User: A cysteine in a surface loop marks this site on cystatin-B from Percomorphaceae. How does my 91-residue minibinder meet it?

Target: MPNQTHRCCGGTSEVKPADQKIQDIADSVKSQVEEKAGKKYCKFLVKSYKSQVVAGTNFFMKVSVSLKEDHIHVRVFQGLPHTGGALEVHGLQESKSHHDPIEYF

Starting binder: SNHERARRLDRVLDEIDDEMNKFMNKIDREMERRRGRGIERVFERELGKLKAKVERKVRELTAEDARKVMEVMARVFAQMKGDFRRAKANQ

Co-folded model of the target and the binder:
Amino acid sequence: MPNQTHRCCGGTSEVKPADQKIQDIADSVKSQVEEKAGKKYCKFLVKSYKSQVVAGTNFFMKVSVSLKEDHIHVRVFQGLPHTGGALEVHGLQESKSHHDPIEYF
Amino acid sequence: SNHERARRLDRVLDEIDDEMNKFMNKIDREMERRRGRGIERVFERELGKLKAKVERKVRELTAEDARKVMEVMARVFAQMKGDFRRAKANQ
């Protein structure tokens, strides 16, 4: 099995195109991402994502942050329903392009 | 030529990115200066100015490129409004 930072209940999904549900998640954590990055983003639109079932769900999102080729990858943990499904930013990779694949991190 | 079209699109996108950053910095400064008082009116005024600037800049593009840029910008403007509402709610 690949080396991971969490105990995993399953592998990651295939890459999926963004939908409104994932964009709503991104919007709700945007300020957390900005705090970690030390900057504000005028554009914060999810292009694609992978998910991974753990005790909750990890979302690995490719987020377009400028009108040009600048992207970031964001890892968001969503807790189980009994915790209210709280959303936490667990990782950030800056300086990505549209062509950089979403990798586990 | 395709080279000229691409260079023009690239320049216009850079200019719009710059205007968006100026907008966000202005809102941040006004929020701090006013301690939130009357910030809704400021936000709407400055957003209107940004929209007008973007509309002017896309006129330099082909009709196709302008349409694509404006589709993205509509989503960006909606996001800016949502972010503003959330920021107010967290005060």

Expert: Every structure and every effect on binding described here is computed, not measured. On binder helix 1, M20 and M24 rest against that cysteine, C42, and M24 also meets target Y41. Binder L13, I16, D17 and M20 gather around target L67, joined by M73 from helix 3. Salt bridges link binder D10 and D14 to target K68, and binder D28 to target K40. Along helix 3, R75, V76, Q79 and D83 face the target's D27, K30, K43, F44 and L45.

User: What does D17→E do in the first round?

Expert: It gives a far better predicted binder and becomes the working design. The helix 1 aspartate touches target L67 and hydrogen-bonds to its backbone. Glutamate keeps both interactions and also reaches target C42 and S66, while binder V72 comes to rest against target K43. The extra methylene probably lets the side chain lie across both loops without giving up its hydrogen bond.

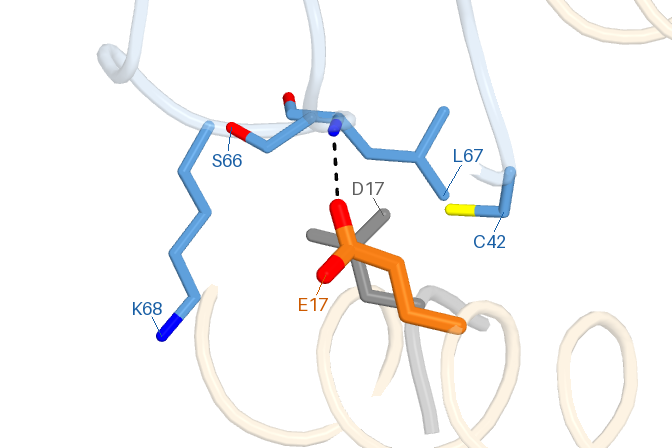
D17→E, with the old side chain in gray, the new one in orange, and target C42, S66, L67 and K68 in blue. Only one of the repeated predictions is pictured each time, with dashes for its possible hydrogen bonds; the text follows the consensus of the predictions, so the two can differ.

User: And L13→V, a turn away on the same helix?

Expert: The variant is predicted to bind more weakly, so L13 stays. Leucine and valine both touch target L67 and K68, so the contacts alone don't explain the drop. Valine is shorter and less suited to a helix, and either could matter.

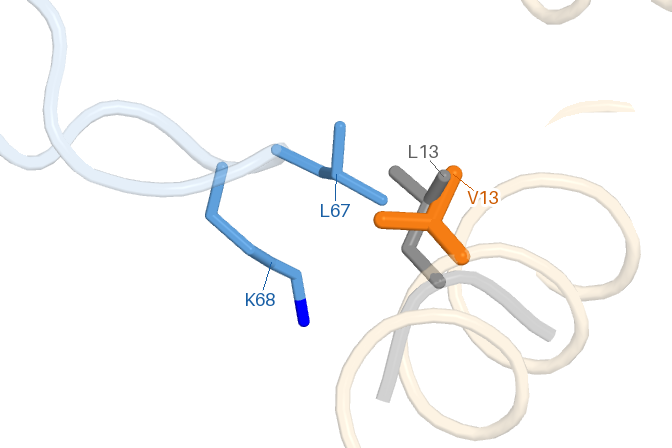
L13→V beside target L67 and K68.

User: What happens with Q79→E?

Expert: The design is far less likely to bind, by the model, and the edit is dropped. From helix 3, glutamine lies against target F44 and hydrogen-bonds to both its backbone and target D27. Glutamate loses all of this and puts a negative charge near D27; binder V72 also leaves target K43. The likely cause is the exchange of an amide, which can donate hydrogen bonds, for a carboxylate that repels its neighbor.

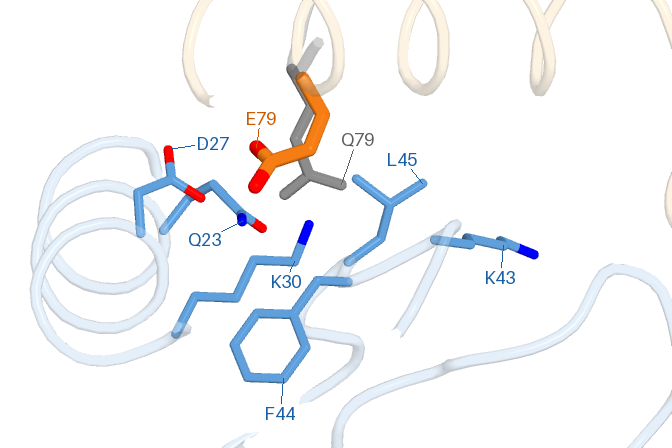
Q79→E among target Q23, D27, K30, K43, F44 and L45.

User: How does R86→K fare?

Expert: It makes a poorer predicted binder, so arginine remains. In the working design, this helix 3 arginine leans on target D27 and forms a salt bridge with it. Lysine makes only a hydrogen bond to that residue's backbone. Since the charge is unchanged, arginine's reach and broad guanidinium group seem to be what helps.

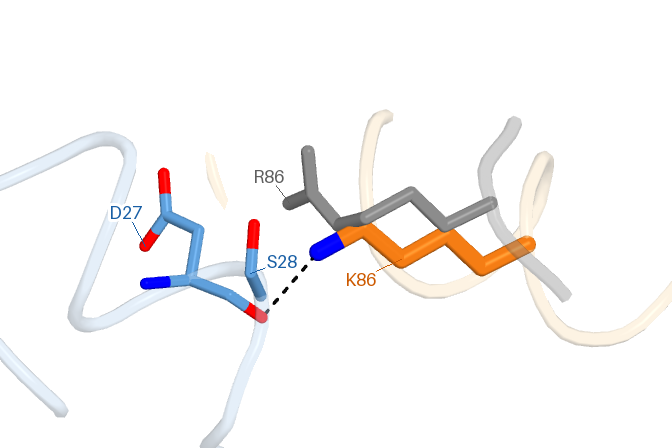
R86→K near target D27 and S28.

User: What about E17→V/R75→H together?

Expert: By the model, this pair is much less likely to bind, and it is set aside. Binder E17 normally spans target C42, S66 and L67, and R75 on helix 3 rests on target L45. The variant has no reliable placement on the target, so its contacts are unknown. Valine cannot make glutamate's side-chain hydrogen bond, but either edit could be responsible.

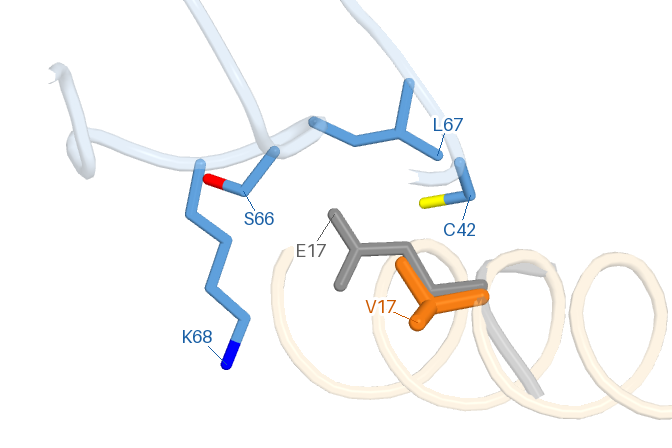
E17→V laid onto the earlier design's pose, with target C42, S66, L67 and K68.

User: And E17→F/A78→E?

Expert: Predicted binding is far weaker, and neither edit is kept. The model cannot settle on a bound arrangement. Phenylalanine replaces the group that bonds to the backbone of target L67 with a bulky nonpolar ring. Binder A78, on helix 3, has no consistent target contact beforehand, which makes position 17 the likelier cause, though this round doesn't isolate it.

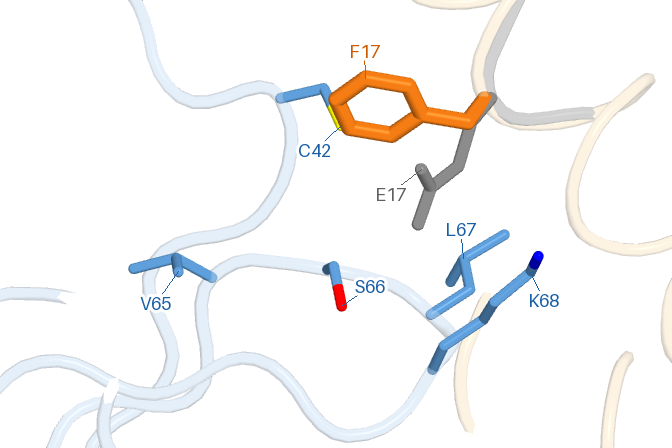
E17→F superimposed on the earlier design's pose, near target C42, V65, S66, L67 and K68.

User: What does M80→W change?

Expert: Predicted binding is about the same, and the working design keeps methionine. From helix 3, M80 only grazes target C42. Tryptophan sits against it and hydrogen-bonds to its backbone, but binder E17 loses its packing with target L67, as does binder R86 with target D27. The gains and losses may cancel.

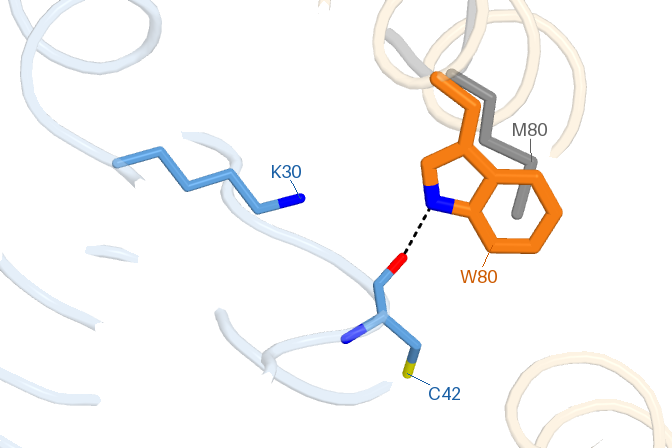
M80→W with target K30 and C42.

User: What is the effect of V76→Y/R86→Y?

Expert: The two tyrosines make a far poorer predicted binder, and neither is kept. In the working design, helix 3 sets V76 against target K43, while R86 touches target D27 and forms a salt bridge with it. The variant's position on the target is too uncertain to assign contacts. Tyrosine may be too bulky for the valine's space, and it lacks arginine's positive charge, but this round cannot tell those effects apart.

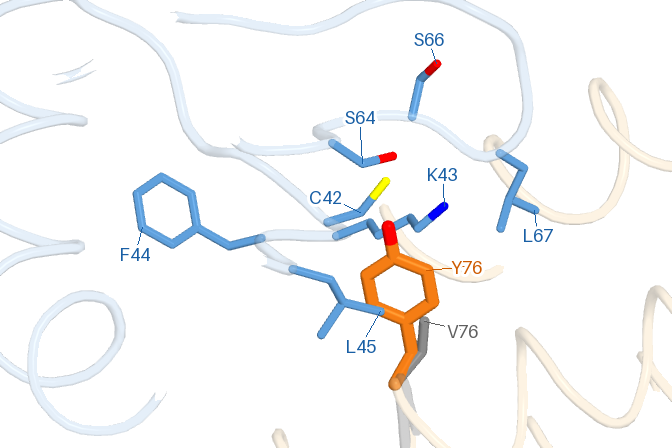
V76→Y laid onto the earlier design's pose, among target C42, K43, F44, L45, S64, S66 and L67.

User: How about N21→H/M80→H?

Expert: This pair is predicted to bind more tightly, and both edits join the working design. Where M80 only brushes target C42, H80 packs against it and hydrogen-bonds to its backbone. On helix 1, N21 skims C42, and H21 stays marginal, skimming target K40 as well. Binder M24 also gains contact with K40. Histidine may supply the same bond as tryptophan with less disturbance, but neither edit can be credited alone.

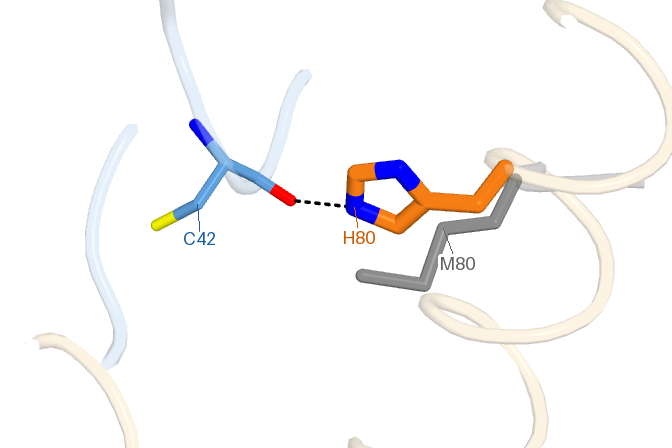
M80→H next to target C42.

User: What comes of M20→W?

Expert: The result is a poorer predicted binder, so M20 stays. This helix 1 methionine touches both target C42 and L67. Tryptophan leaves L67 to lie along target K40, Y41 and C42. Binder V76 picks up C42, but binder E17 loses it, and binder M24 loses both K40 and C42. The large ring appears to displace its neighbors.

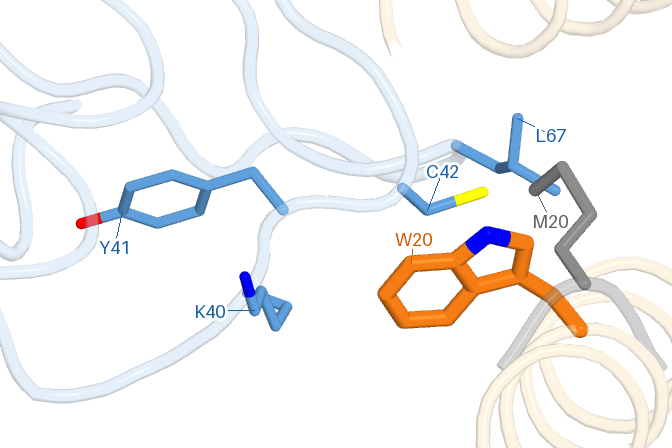
M20→W with target K40, Y41, C42 and L67.

User: And V72→P/Q79→K, both on helix 3?

Expert: The variant is less likely to bind, by the model, and is not kept. Proline gives up valine's contact with target K43. Lysine forms a salt bridge with target D27 and touches Q23 and L45, but lacks glutamine's hold on target F44. Elsewhere, binder L13 slips off target L67, binder M24 leaves target K40, and binder D83 loses its salt bridge to target K30. Proline may distort the helix, or the lost backbone bond may matter; the two can't be separated here.

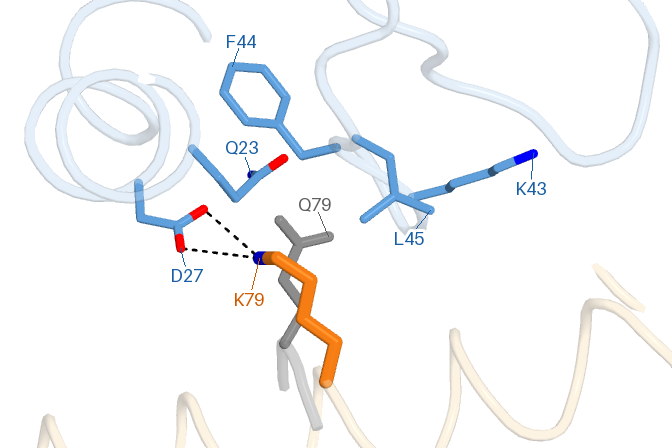
Q79→K among target Q23, D27, K43, F44 and L45.

User: What does M24→Y do?

Expert: It is predicted to weaken binding, so methionine remains. On helix 1, M24 lies against target K40 and C42. Tyrosine keeps C42 but exchanges K40 for a hydrogen bond to target K30, and binder H80 stops packing against C42. A flexible side chain probably shares the space around the cysteine more easily than a rigid ring.

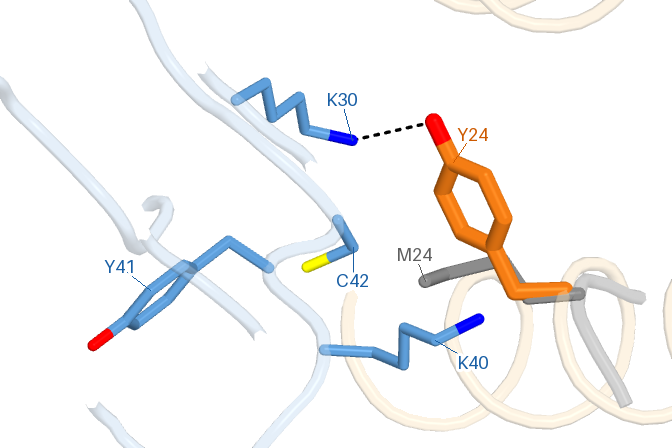
M24→Y near target K30, K40, Y41 and C42.

User: What about E17→L on its own?

Expert: This is a far poorer predicted binder, and E17 stays. Glutamate covers target C42, S66 and L67 and bonds to the L67 backbone, whereas the leucine variant yields no dependable complex. Here the loss belongs to position 17 alone. Leucine is of similar size, which suggests that the polar tip is needed as well as the length.

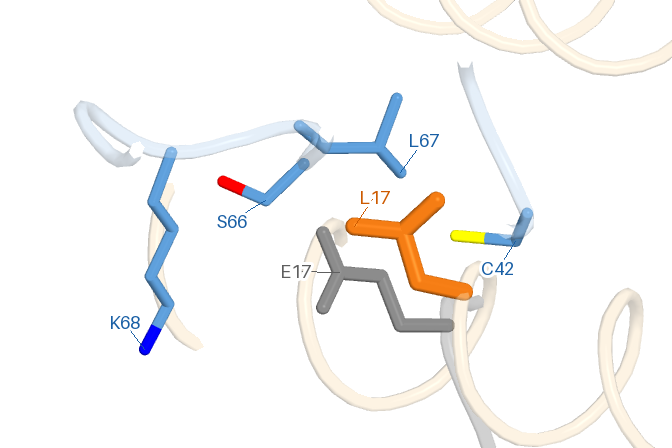
E17→L laid onto the earlier design's pose, beside target C42, S66, L67 and K68.

User: How does D10→S/M24→E turn out?

Expert: The design becomes much less likely to bind, by the model, and both helix 1 edits are discarded. Beforehand, D10 pairs with target K68 and M24 rests on target K40 and C42; afterward, the placement is too uncertain to read. Serine cannot form the salt bridge, and glutamate brings charge into a packing position. Either or both could be the cause.

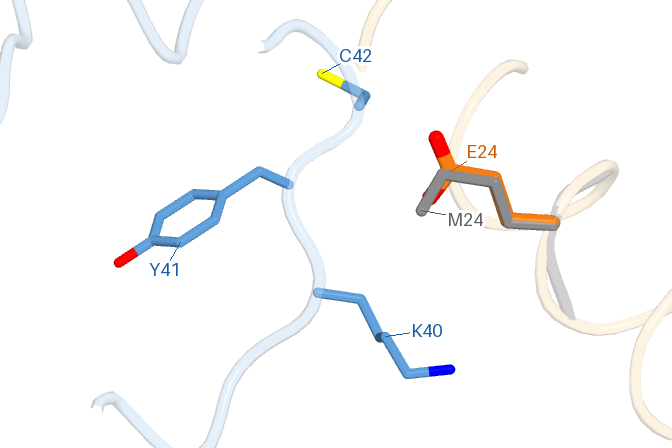
M24→E superimposed on the earlier design's pose, with target K40, Y41 and C42.

User: And D83→S/R86→L?

Expert: The pair is predicted to bind far more weakly, so the working design stands. On helix 3, D83 forms a salt bridge with target K30, despite lying near the like-charged target D27, and R86 pairs with D27. Neither serine nor leucine keeps a lasting contact. Matching the charges on this target helix seems important, though each edit's share is unknown.

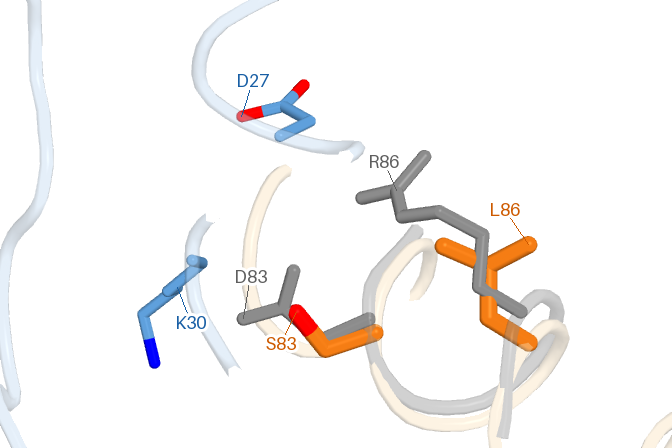
D83→S/R86→L with target D27 and K30.

User: What does R75→W do?

Expert: It yields a better predicted binder and is carried forward. The helix 3 arginine touches L45 on a target strand, while tryptophan covers both L45 and target Q23. Its broad ring plausibly suits the nonpolar leucine better. The gain comes even though binder M20 leaves target L67, binder M24 leaves target K40, and binder R86 loses its salt bridge to target D27 while still touching it.

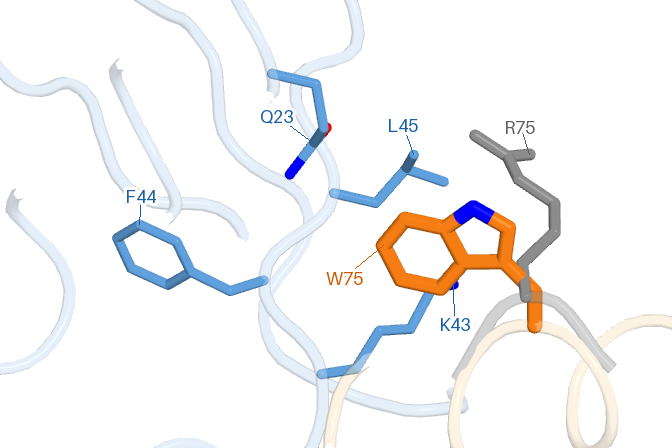
R75→W beside target Q23, K43, F44 and L45.

User: Which design is best overall?

Expert: The one carrying D17→E/N21→H/R75→W/M80→H. It is a far better predicted binder than the start, and its interface is modelled with confidence.

Final binder: SNHERARRLDRVLDEIEDEMHKFMNKIDREMERRRGRGIERVFERELGKLKAKVERKVRELTAEDARKVMEVMAWVFAQHKGDFRRAKANQ

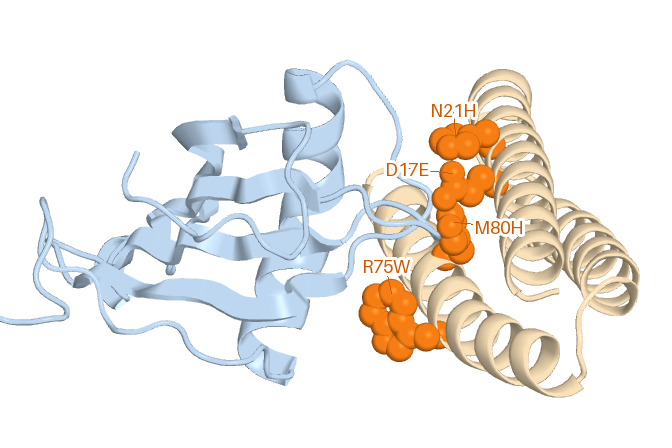
The whole final complex, with the target in pale blue, the binder in pale orange, and side chains that differ from the start as orange spheres.

User: So what does this target want from a binder?

Expert: The predictions favor polar side chains that reach the backbone of the target's loops. The clearest are binder E17, bonding to target L67, and binder Q79, bonding to target F44 and also to D27. Binder H80 adds a bond to the backbone of target C42, although it is only tried together with H21.

Around these, they favor well-fitted nonpolar packing: leucine at binder position 13 against target L67, flexible methionines at 20 and 24 against target C42, and tryptophan at 75 over target L45. In the best model, binder aspartates meet the target's lysines, with D10 and D14 at K68, D28 at K40, and D83 at K30. At binder position 86, beside target D27, arginine is preferred to lysine.

The predictions argue against a nonpolar residue at binder position 17, a negative charge at 79, valine at 13, large aromatic rings at 20 or 24, tyrosines at both 76 and 86, and removing the charges at 83 and 86 together.